Single mutations in an antibody Fv modelled against ribosomal protein L38

The starting design was an antibody Fv that sat against the eukaryotic 60S ribosomal protein L38, meeting it almost entirely through the heavy chain. None of these binders was made or assayed; structures and outcomes alike were computed.

Target sequence: MNSDPDLYLLKRRPNNCDSSPVATRKTQVTMPKQIHEIKDFLLTARRKDARSVKIKRSRDVVKFKVRCSKYLYTLCVFDPEKADKLKQSLPPGLSVQDL

Starting design: VH: EVQLVESGGGLVQPGGSLRLSCAASGFKFSLSRMNWVRQAPGKGLEWVGEIDSKSNSSTTHYAESVKGRFTISRDDSKNSLYLQMNSLKTEDTAVYYCAREIIFLVGHYRYAKVFDPWGQGTTVTVSS VL: DIVMTQTPLSLSVTPGQPASISCKSSQSLVGAQGNTFLNWVLQKPGQSPQRLIYEASKRFSGVPDRFSGSGSGTDFTLKISRVEAEDVGVYYCMQTLGNATFGQGTKLEIK

Folding the sequences together gives this model.
Amino acid sequence: MNSDPDLYLLKRRPNNCDSSPVATRKTQVTMPKQIHEIKDFLLTARRKDARSVKIKRSRDVVKFKVRCSKYLYTLCVFDPEKADKLKQSLPPGLSVQDL
Amino acid sequence: EVQLVESGGGLVQPGGSLRLSCAASGFKFSLSRMNWVRQAPGKGLEWVGEIDSKSNSSTTHYAESVKGRFTISRDDSKNSLYLQMNSLKTEDTAVYYCAREIIFLVGHYRYAKVFDPWGQGTTVTVSS
Amino acid sequence: DIVMTQTPLSLSVTPGQPASISCKSSQSLVGAQGNTFLNWVLQKPGQSPQRLIYEASKRFSGVPDRFSGSGSGTDFTLKISRVEAEDVGVYYCMQTLGNATFGQGTKLEIK
């Protein structure tokens, strides 16, 4: 994967919860995508090409990242109760890594 | 109804130890970051320390004035927060409050962190 | 730690008159997402502290609209447009950007 100057500019937006530091070439295959609502994340996680979910916790935010064939989709959840409910609602056949 | 009730305060001599408890009800205690705040007689509020939820490894942070002497712990099965105070000094005399930290969205990816609720407090007096 | 400085430390106000409290922080309270981690807390006589204002300017449910907060960055103000008897107490500004810290408090009394 190669760096993309346009991708670097997108990562500098101050109001995004996920500012992935990795700029990649190979167009859209590995580029991160942000999901804004829990329901849309769940729909994405139920896709046939969804492979795994990583849960990354920081002090004030829990990030849910679903790996699909083309994109890594990220949802940021600030409410710990909603984060707990989302984890419990993930598809049962999906590999989940809670970091 | 969300409630926090502190207990365990009392009179203790300098160099002594005391353990405070905070009983929580009405919310998912195990998911919450919890704080201790104290107020010396006639003085303002002073943050003592925090303990994060179990999912954030129950990480603690302390004010410099108490670091090394005070230990915050939690027992999620009992919905209880604790403050172990060792090597007490007269300047530790205060009303001790526990408080829940809540986080909520106030805009698109903007959020607030606030203490709500506060307990009623328990009084610690450190005196010869 | 972030130092919070309140002025004045004491106010004596005739009922129905306005009151204004200033709070300054030693560094900006604006977080990475553009949010402002400044709260106002009220401690009425003989009571525990209670929440009043969050994100510098937003009232908690049940807080009368005569309370308004303003400011950004490092300079903040709490205003009470018409002071009432039940407004007596000590007002604290408080930041939650880092380890929480409080201003010294402003005692509001009715003269």

Binder residues carry the prefix H: or L: for the heavy or light chain, and unprefixed residues belong to the target. Numbering is sequential along each chain and follows no antibody scheme.

In the starting model, H:E50 formed a salt bridge with R59 on a target loop, while H:R33 and H:K113 paired with the adjacent D60. CDR-H3 also covered F78 and reached Q34 and H36. CDR-H1 rested on the helical residues P80, E81 and D84, CDR-H2 lay beside the strand residues R57 and S58, and the light chain touched C17.

1. The first mutation, H:Y109->W, replaced a CDR-H3 tyrosine that lay against C17, Q34, H36, C76 and F78 and hydrogen-bonded to Q34 and H36. The variant was predicted to be affinity-lowering, and the starting design remained the template. No reliable pose was obtained, so it can only be inferred that the larger indole fitted this site poorly.

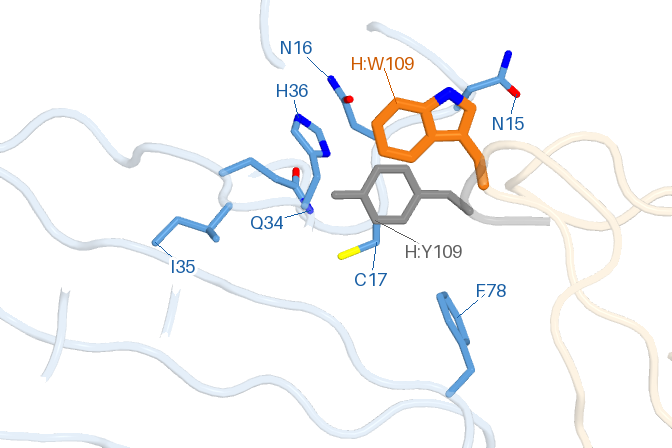
H:Y109->W laid onto the earlier pose, with the old side chain gray, the new one orange, and target residues including Q34, H36 and F78 blue. These views use one predicted model apiece and draw its polar contacts as dashes; the text counts only contacts that most of the models share.

2. In CDR-H2, H:N56->L replaced an asparagine that hydrogen-bonded to the backbone of S58. As modelled, it appeared to enhance binding, and the variant became the template. The leucine lay along R57, S58 and R59, and H:D52 gained a salt bridge with R59, although H:Y109 lost contact with F78. Nonpolar packing and the added ion pair probably outweighed the hydrogen bond given up.

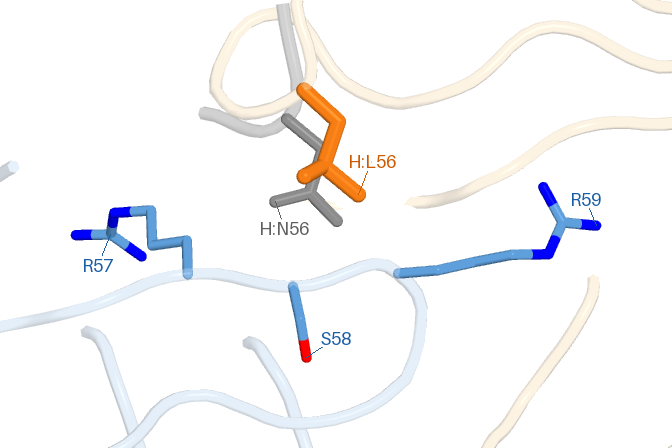
H:N56->L beside target residues R57, S58 and R59.

3. The mutation L:Q33->R altered a CDR-L1 glutamine that only grazed N16, C17, D18 and S19. This variant probably bound less strongly, according to the prediction, and was set aside. The new residue made backbone-mediated hydrogen bonds with N15 and C17 and touched C17 and F78, but it also approached K63, and H:Y109 lost its contact with C17. In this pose, charge repulsion and the disturbed tyrosine may have cost more than the new bonds supplied.

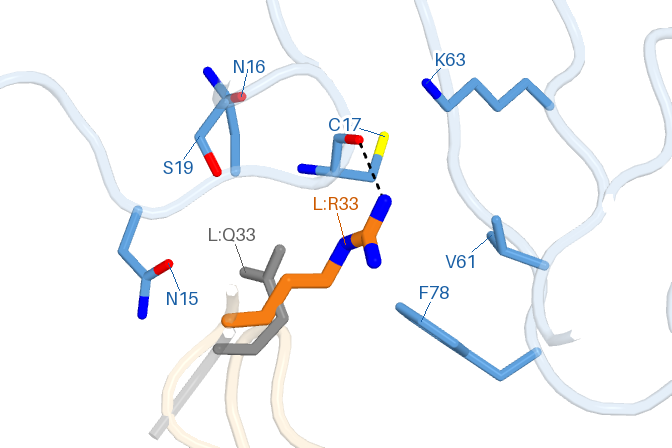
L:Q33->R with target residues including N15, C17, K63 and F78.

4. With H:L56->Y, the leucine lying along R57, S58 and R59 gave way to an aromatic residue. The binder was then expected to grip the target far more loosely than the template did, so leucine was kept. The complex could not be modelled with confidence. A long, rigid ring may have been too large for a position so near the target backbone.

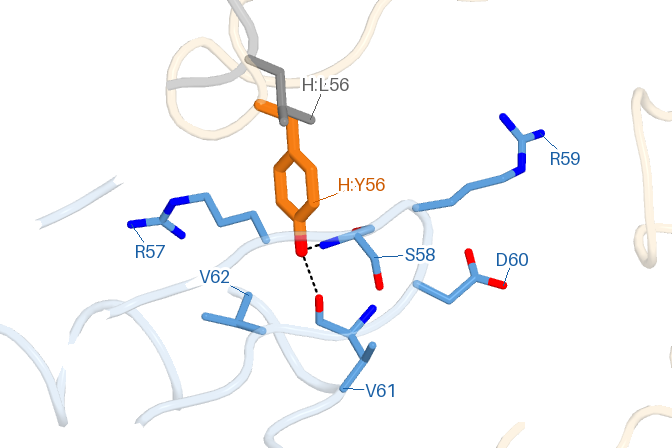
H:L56->Y with the target segment from R57 to V62.

5. In CDR-H1, H:R33->N removed an arginine that formed a salt bridge with D60 and, despite their like charges, lay against R59 and hydrogen-bonded to its backbone. The computed verdict was a severely impaired binder, and the template stood. No dependable pose emerged, but a short, neutral asparagine presumably could supply neither the reach nor the charge of arginine.

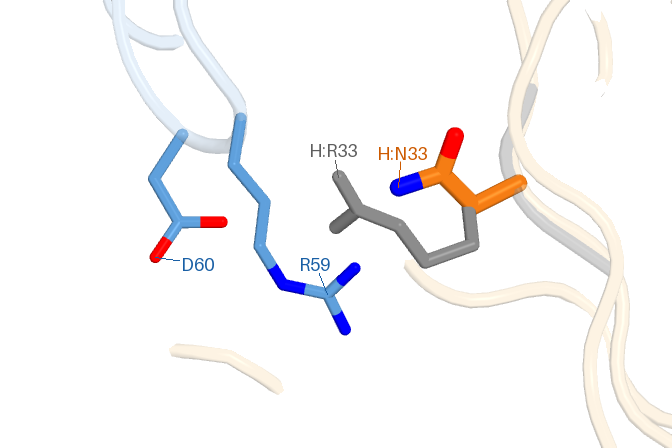
H:R33->N laid onto the earlier pose, beside R59 and D60.

6. The neighbouring mutation H:S32->Y changed a serine that had no stable contact with the target. Predicted affinity turned out higher, and the mutation joined H:N56->L in the template. The tyrosine rested on P80 and E81 and hydrogen-bonded to E81, while H:K28 lost its contact with that glutamate. The ring apparently spanned a gap that serine could not, bringing both a packing surface and a hydroxyl to the helix.

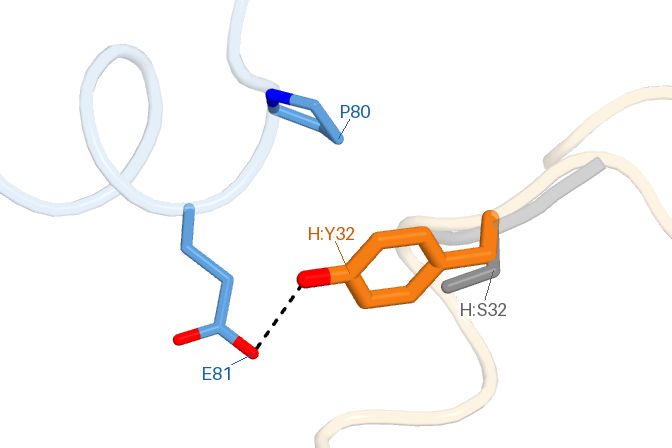
H:S32->Y beside target residues P80 and E81.

7. The mutation H:R33->S put a small hydroxyl side chain in place of the arginine that engaged D60 and the R59 backbone. It was classed as strongly affinity-lowering in the prediction and was not retained. Its placement on the target was uncertain. As with asparagine, the likely cause was the loss of a long, positively charged partner for D60.

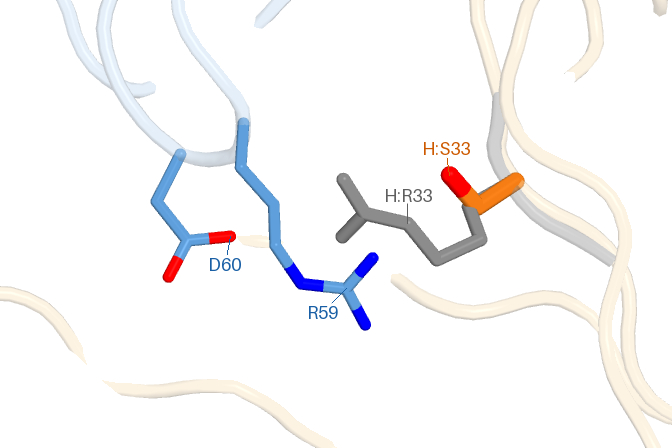
H:R33->S laid onto the earlier pose, with R59 and D60.

8. In CDR-H2, H:S55->T added a methyl group to a serine that touched R57. The modelled change appeared to leave binding unaffected, and serine stayed. Threonine touched R57 too, although elsewhere H:Y109 lost a hydrogen bond to the I35 backbone. Either small polar residue seemed adequate for this contact.

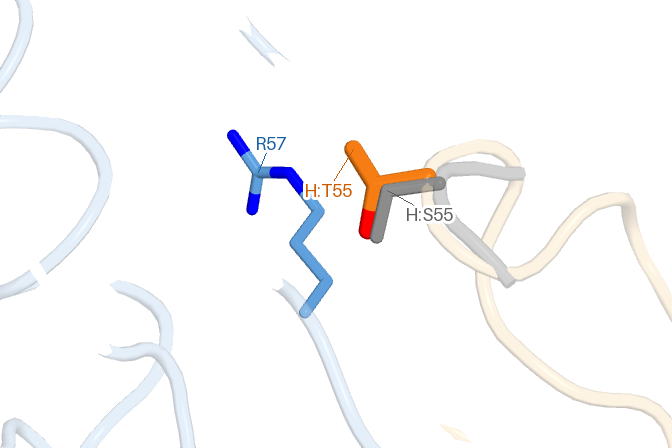
H:S55->T next to target residue R57.

9. The mutation H:F27->L exchanged a CDR-H1 phenylalanine that only brushed E81. The variant was predicted to bind about as strongly as the template, which was retained. Leucine made no persistent target contact, suggesting that the ring had contributed little to the interface.

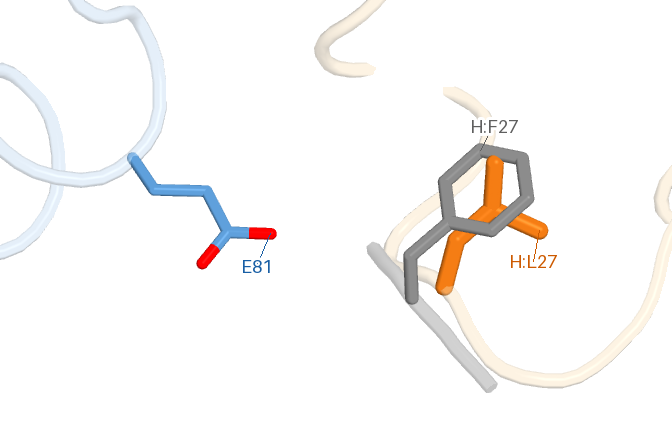
H:F27->L with target residue E81.

10. In CDR-H3, H:L105->S replaced a leucine that leaned on F78. Once it was made, the binder was expected to hold the target more tightly, and this variant became the template. Serine scarcely reached F78, L:Q33 gained a hydrogen bond to the N16 backbone, and H:Y109 lost its contact with C76 and its bond to the I35 backbone. These contacts did not readily explain the gain, though a smaller residue may have let the loops settle differently.

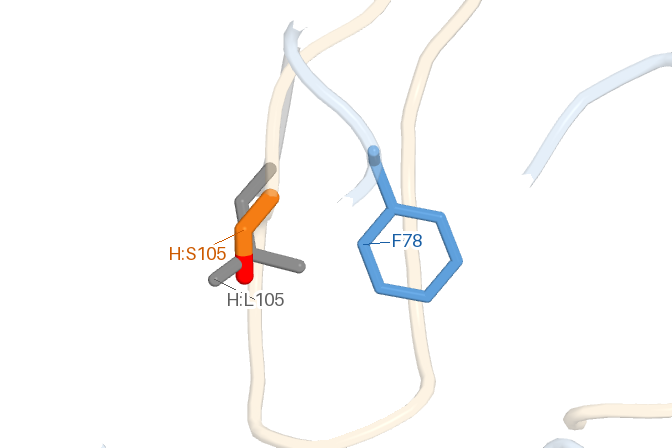
H:L105->S beside target residue F78.

11. The mutation H:K113->Y removed a CDR-H3 lysine that lay near R59 and formed a salt bridge with D60. The predicted verdict was a much weaker binder, and lysine was kept. The modelling gave no trustworthy pose. Any relief of repulsion from R59 was probably small beside the loss of the ion pair, which a neutral tyrosine could not reproduce.

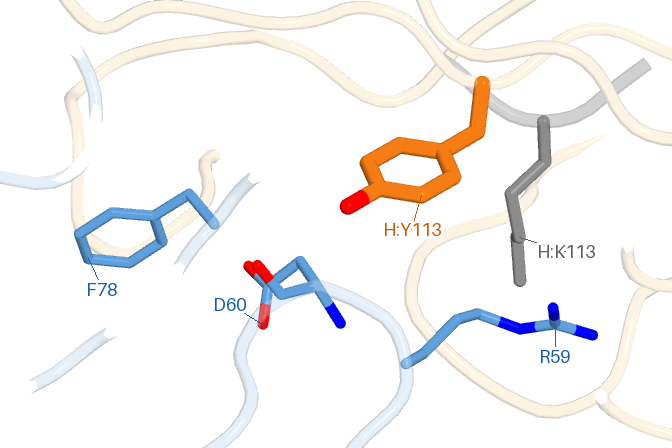
H:K113->Y with target residues R59, D60 and F78.

12. In the same loop, H:R110->M neutralized an arginine that made only glancing contact with F78. Computed affinity turned out essentially unchanged, and the mutation was not adopted. Methionine was just as peripheral. The charge here had no acidic partner on the target, which probably made it dispensable.

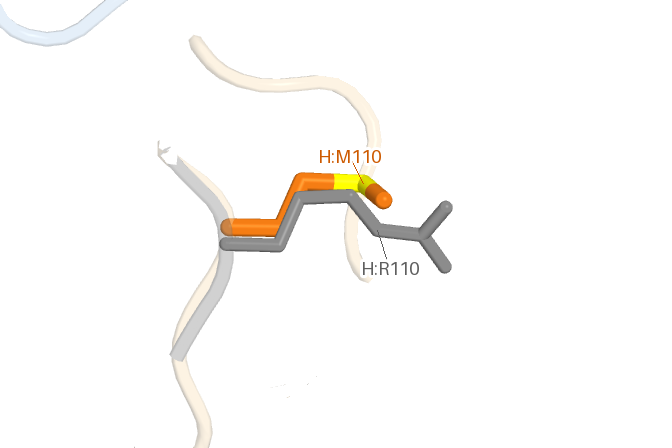
H:R110->M, with no target residue close enough to be drawn.

13. The mutation H:Y109->D replaced the tyrosine that by now touched N15, N16, C17, Q34 and H36 and hydrogen-bonded to H36. It was predicted to be affinity-preserving, and the template was unchanged. Aspartate hydrogen-bonded to Q34, while the ring's packing, the contact of H:H108 with H36 and the bond from L:Q33 to N16 all disappeared. The new bond may have compensated in part. Together with the tryptophan variant, made on an earlier template, this suggested that the site tolerated lost bulk better than added bulk.

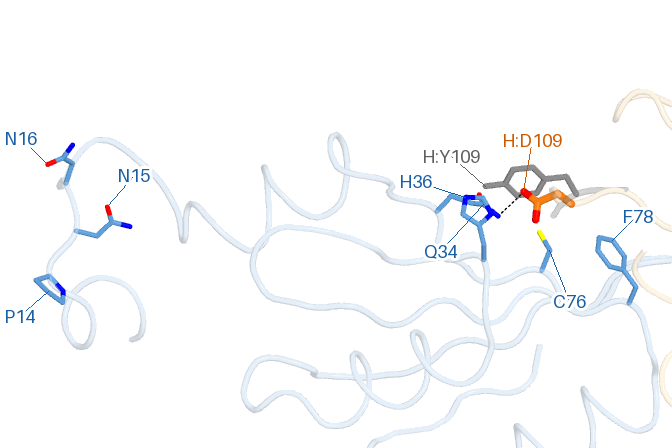
H:Y109->D with target residues including N15, N16, Q34 and H36.

14. With H:R33->M, a long, uncharged side chain replaced the arginine that bonded to D60 and the R59 backbone. In the model it appeared to impair binding greatly, and arginine was retained. Methionine still lay against R59 but made neither polar interaction; H:K113 was no longer close to R59, and L:Q33 lost its bond to N16. Since asparagine, serine and methionine all fared badly, the charged, hydrogen-bonding guanidinium group probably mattered more than length alone.

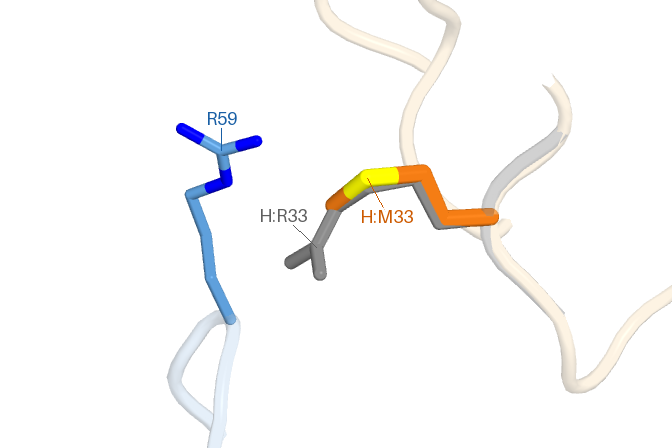
H:R33->M beside R59, with the old binder laid onto the new pose.

15. The mutation H:K113->N substituted a short amide for the lysine paired with D60. This variant was expected to bind far less strongly and was set aside. It could not be placed reliably on the target. The similar results for a small and a large neutral residue pointed to the missing positive charge as the likely cause.

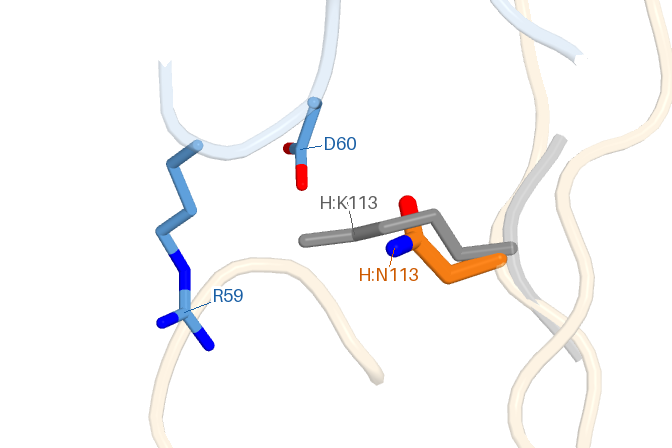
H:K113->N laid onto the earlier pose, beside R59 and D60.

16. The mutation L:Q33->R was made again, on a template whose glutamine now touched C17 and hydrogen-bonded to the N16 backbone. The binder was predicted to grip about as tightly as that template, which stayed in place. Arginine bonded to the C17 backbone, H:Y109 traded contact with N16 for C76, and H:H108 lost its packing against H36. The close approach to K63 seen in variant 3 was absent, which may explain why the same mutation carried no evident cost here.

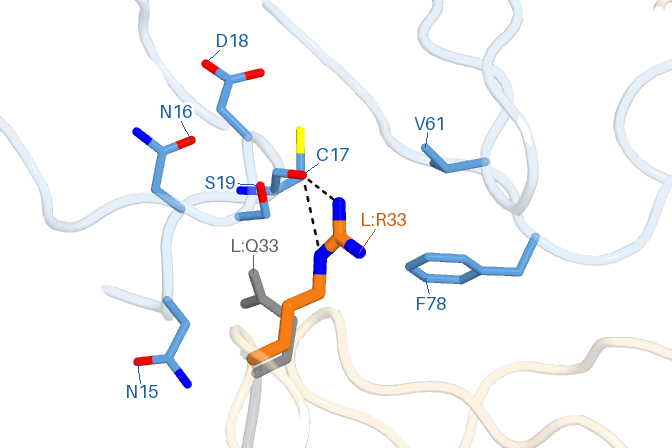
L:Q33->R with target residues including N16, C17 and F78.

17. At the same position, L:Q33->H placed an imidazole ring where glutamine had contacted N16 and C17. The computed verdict was an equivalent binder, and glutamine was kept. Histidine preserved the contact with C17 but not the bond to N16, implying that this bond was worth little by itself.

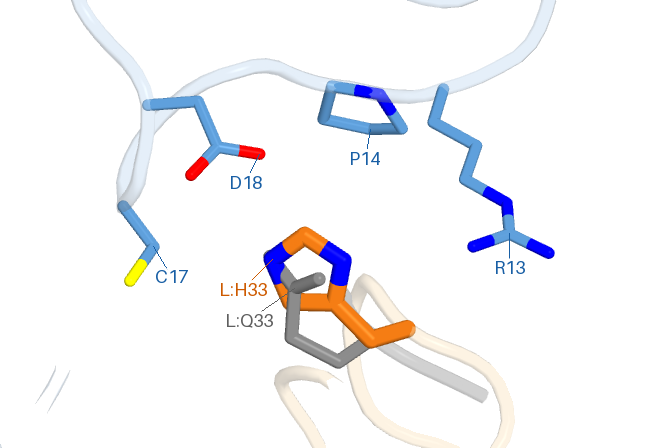
L:Q33->H with R13, P14, C17 and D18, the old binder laid onto the new pose.

18. The mutation L:Q33->N shortened the same glutamine, the partner of N16 and C17, by one methylene group. Predicted affinity turned out about the same, leaving the template as it was. Asparagine lay against C17 and hydrogen-bonded to its backbone and to S19. This target loop seemed to offer alternative polar partners of similar value, perhaps because each bond merely replaced one with water.

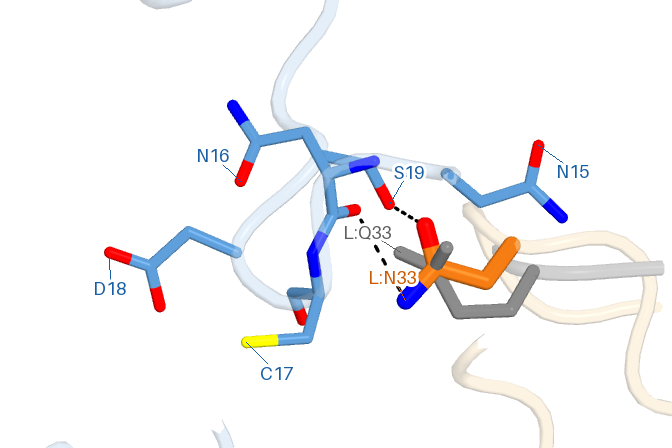
L:Q33->N with the target segment from N15 to S19.

The best design of the series was H:N56->L/H:S32->Y/H:L105->S. It was predicted to bind far better than the starting design, and its interface was modelled with confidence.

Final design: VH: EVQLVESGGGLVQPGGSLRLSCAASGFKFSLYRMNWVRQAPGKGLEWVGEIDSKSLSSTTHYAESVKGRFTISRDDSKNSLYLQMNSLKTEDTAVYYCAREIIFSVGHYRYAKVFDPWGQGTTVTVSS VL: DIVMTQTPLSLSVTPGQPASISCKSSQSLVGAQGNTFLNWVLQKPGQSPQRLIYEASKRFSGVPDRFSGSGSGTDFTLKISRVEAEDVGVYYCMQTLGNATFGQGTKLEIK

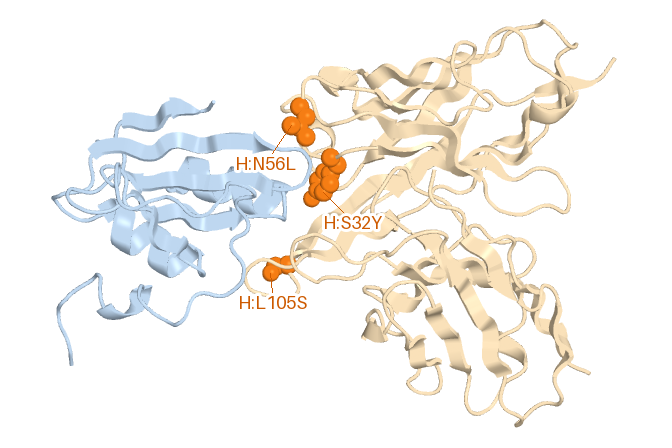
The whole final complex, with the target pale blue, the binder pale orange and the side chains that differ from the start as orange spheres.

Above all, the predictions favored matching the charges of R59 and D60. The arginine H:R33 and the lysine H:K113 both paired with D60, and every neutral replacement tried at either position carried a large predicted penalty. In the final model, H:E50 and H:D52 supplied acidic partners for R59, while H:I103 and H:Y111 covered D60 and F78, although these four positions were never varied.

Around that core, the predictions favored a medium-sized aliphatic residue, H:L56, against S58 and R59, and a tyrosine, H:Y32, long enough to reach P80 and E81. Near F78 they preferred the small, polar H:S105 to leucine. Positions H:27, H:55 and H:110 tolerated the substitutions tried, as did L:33 on the final template. The changes that the models disfavored were removing a positive partner of D60, introducing a bulkier aromatic residue at H:56 or H:109, and, more tentatively, bringing a positive charge close to K63.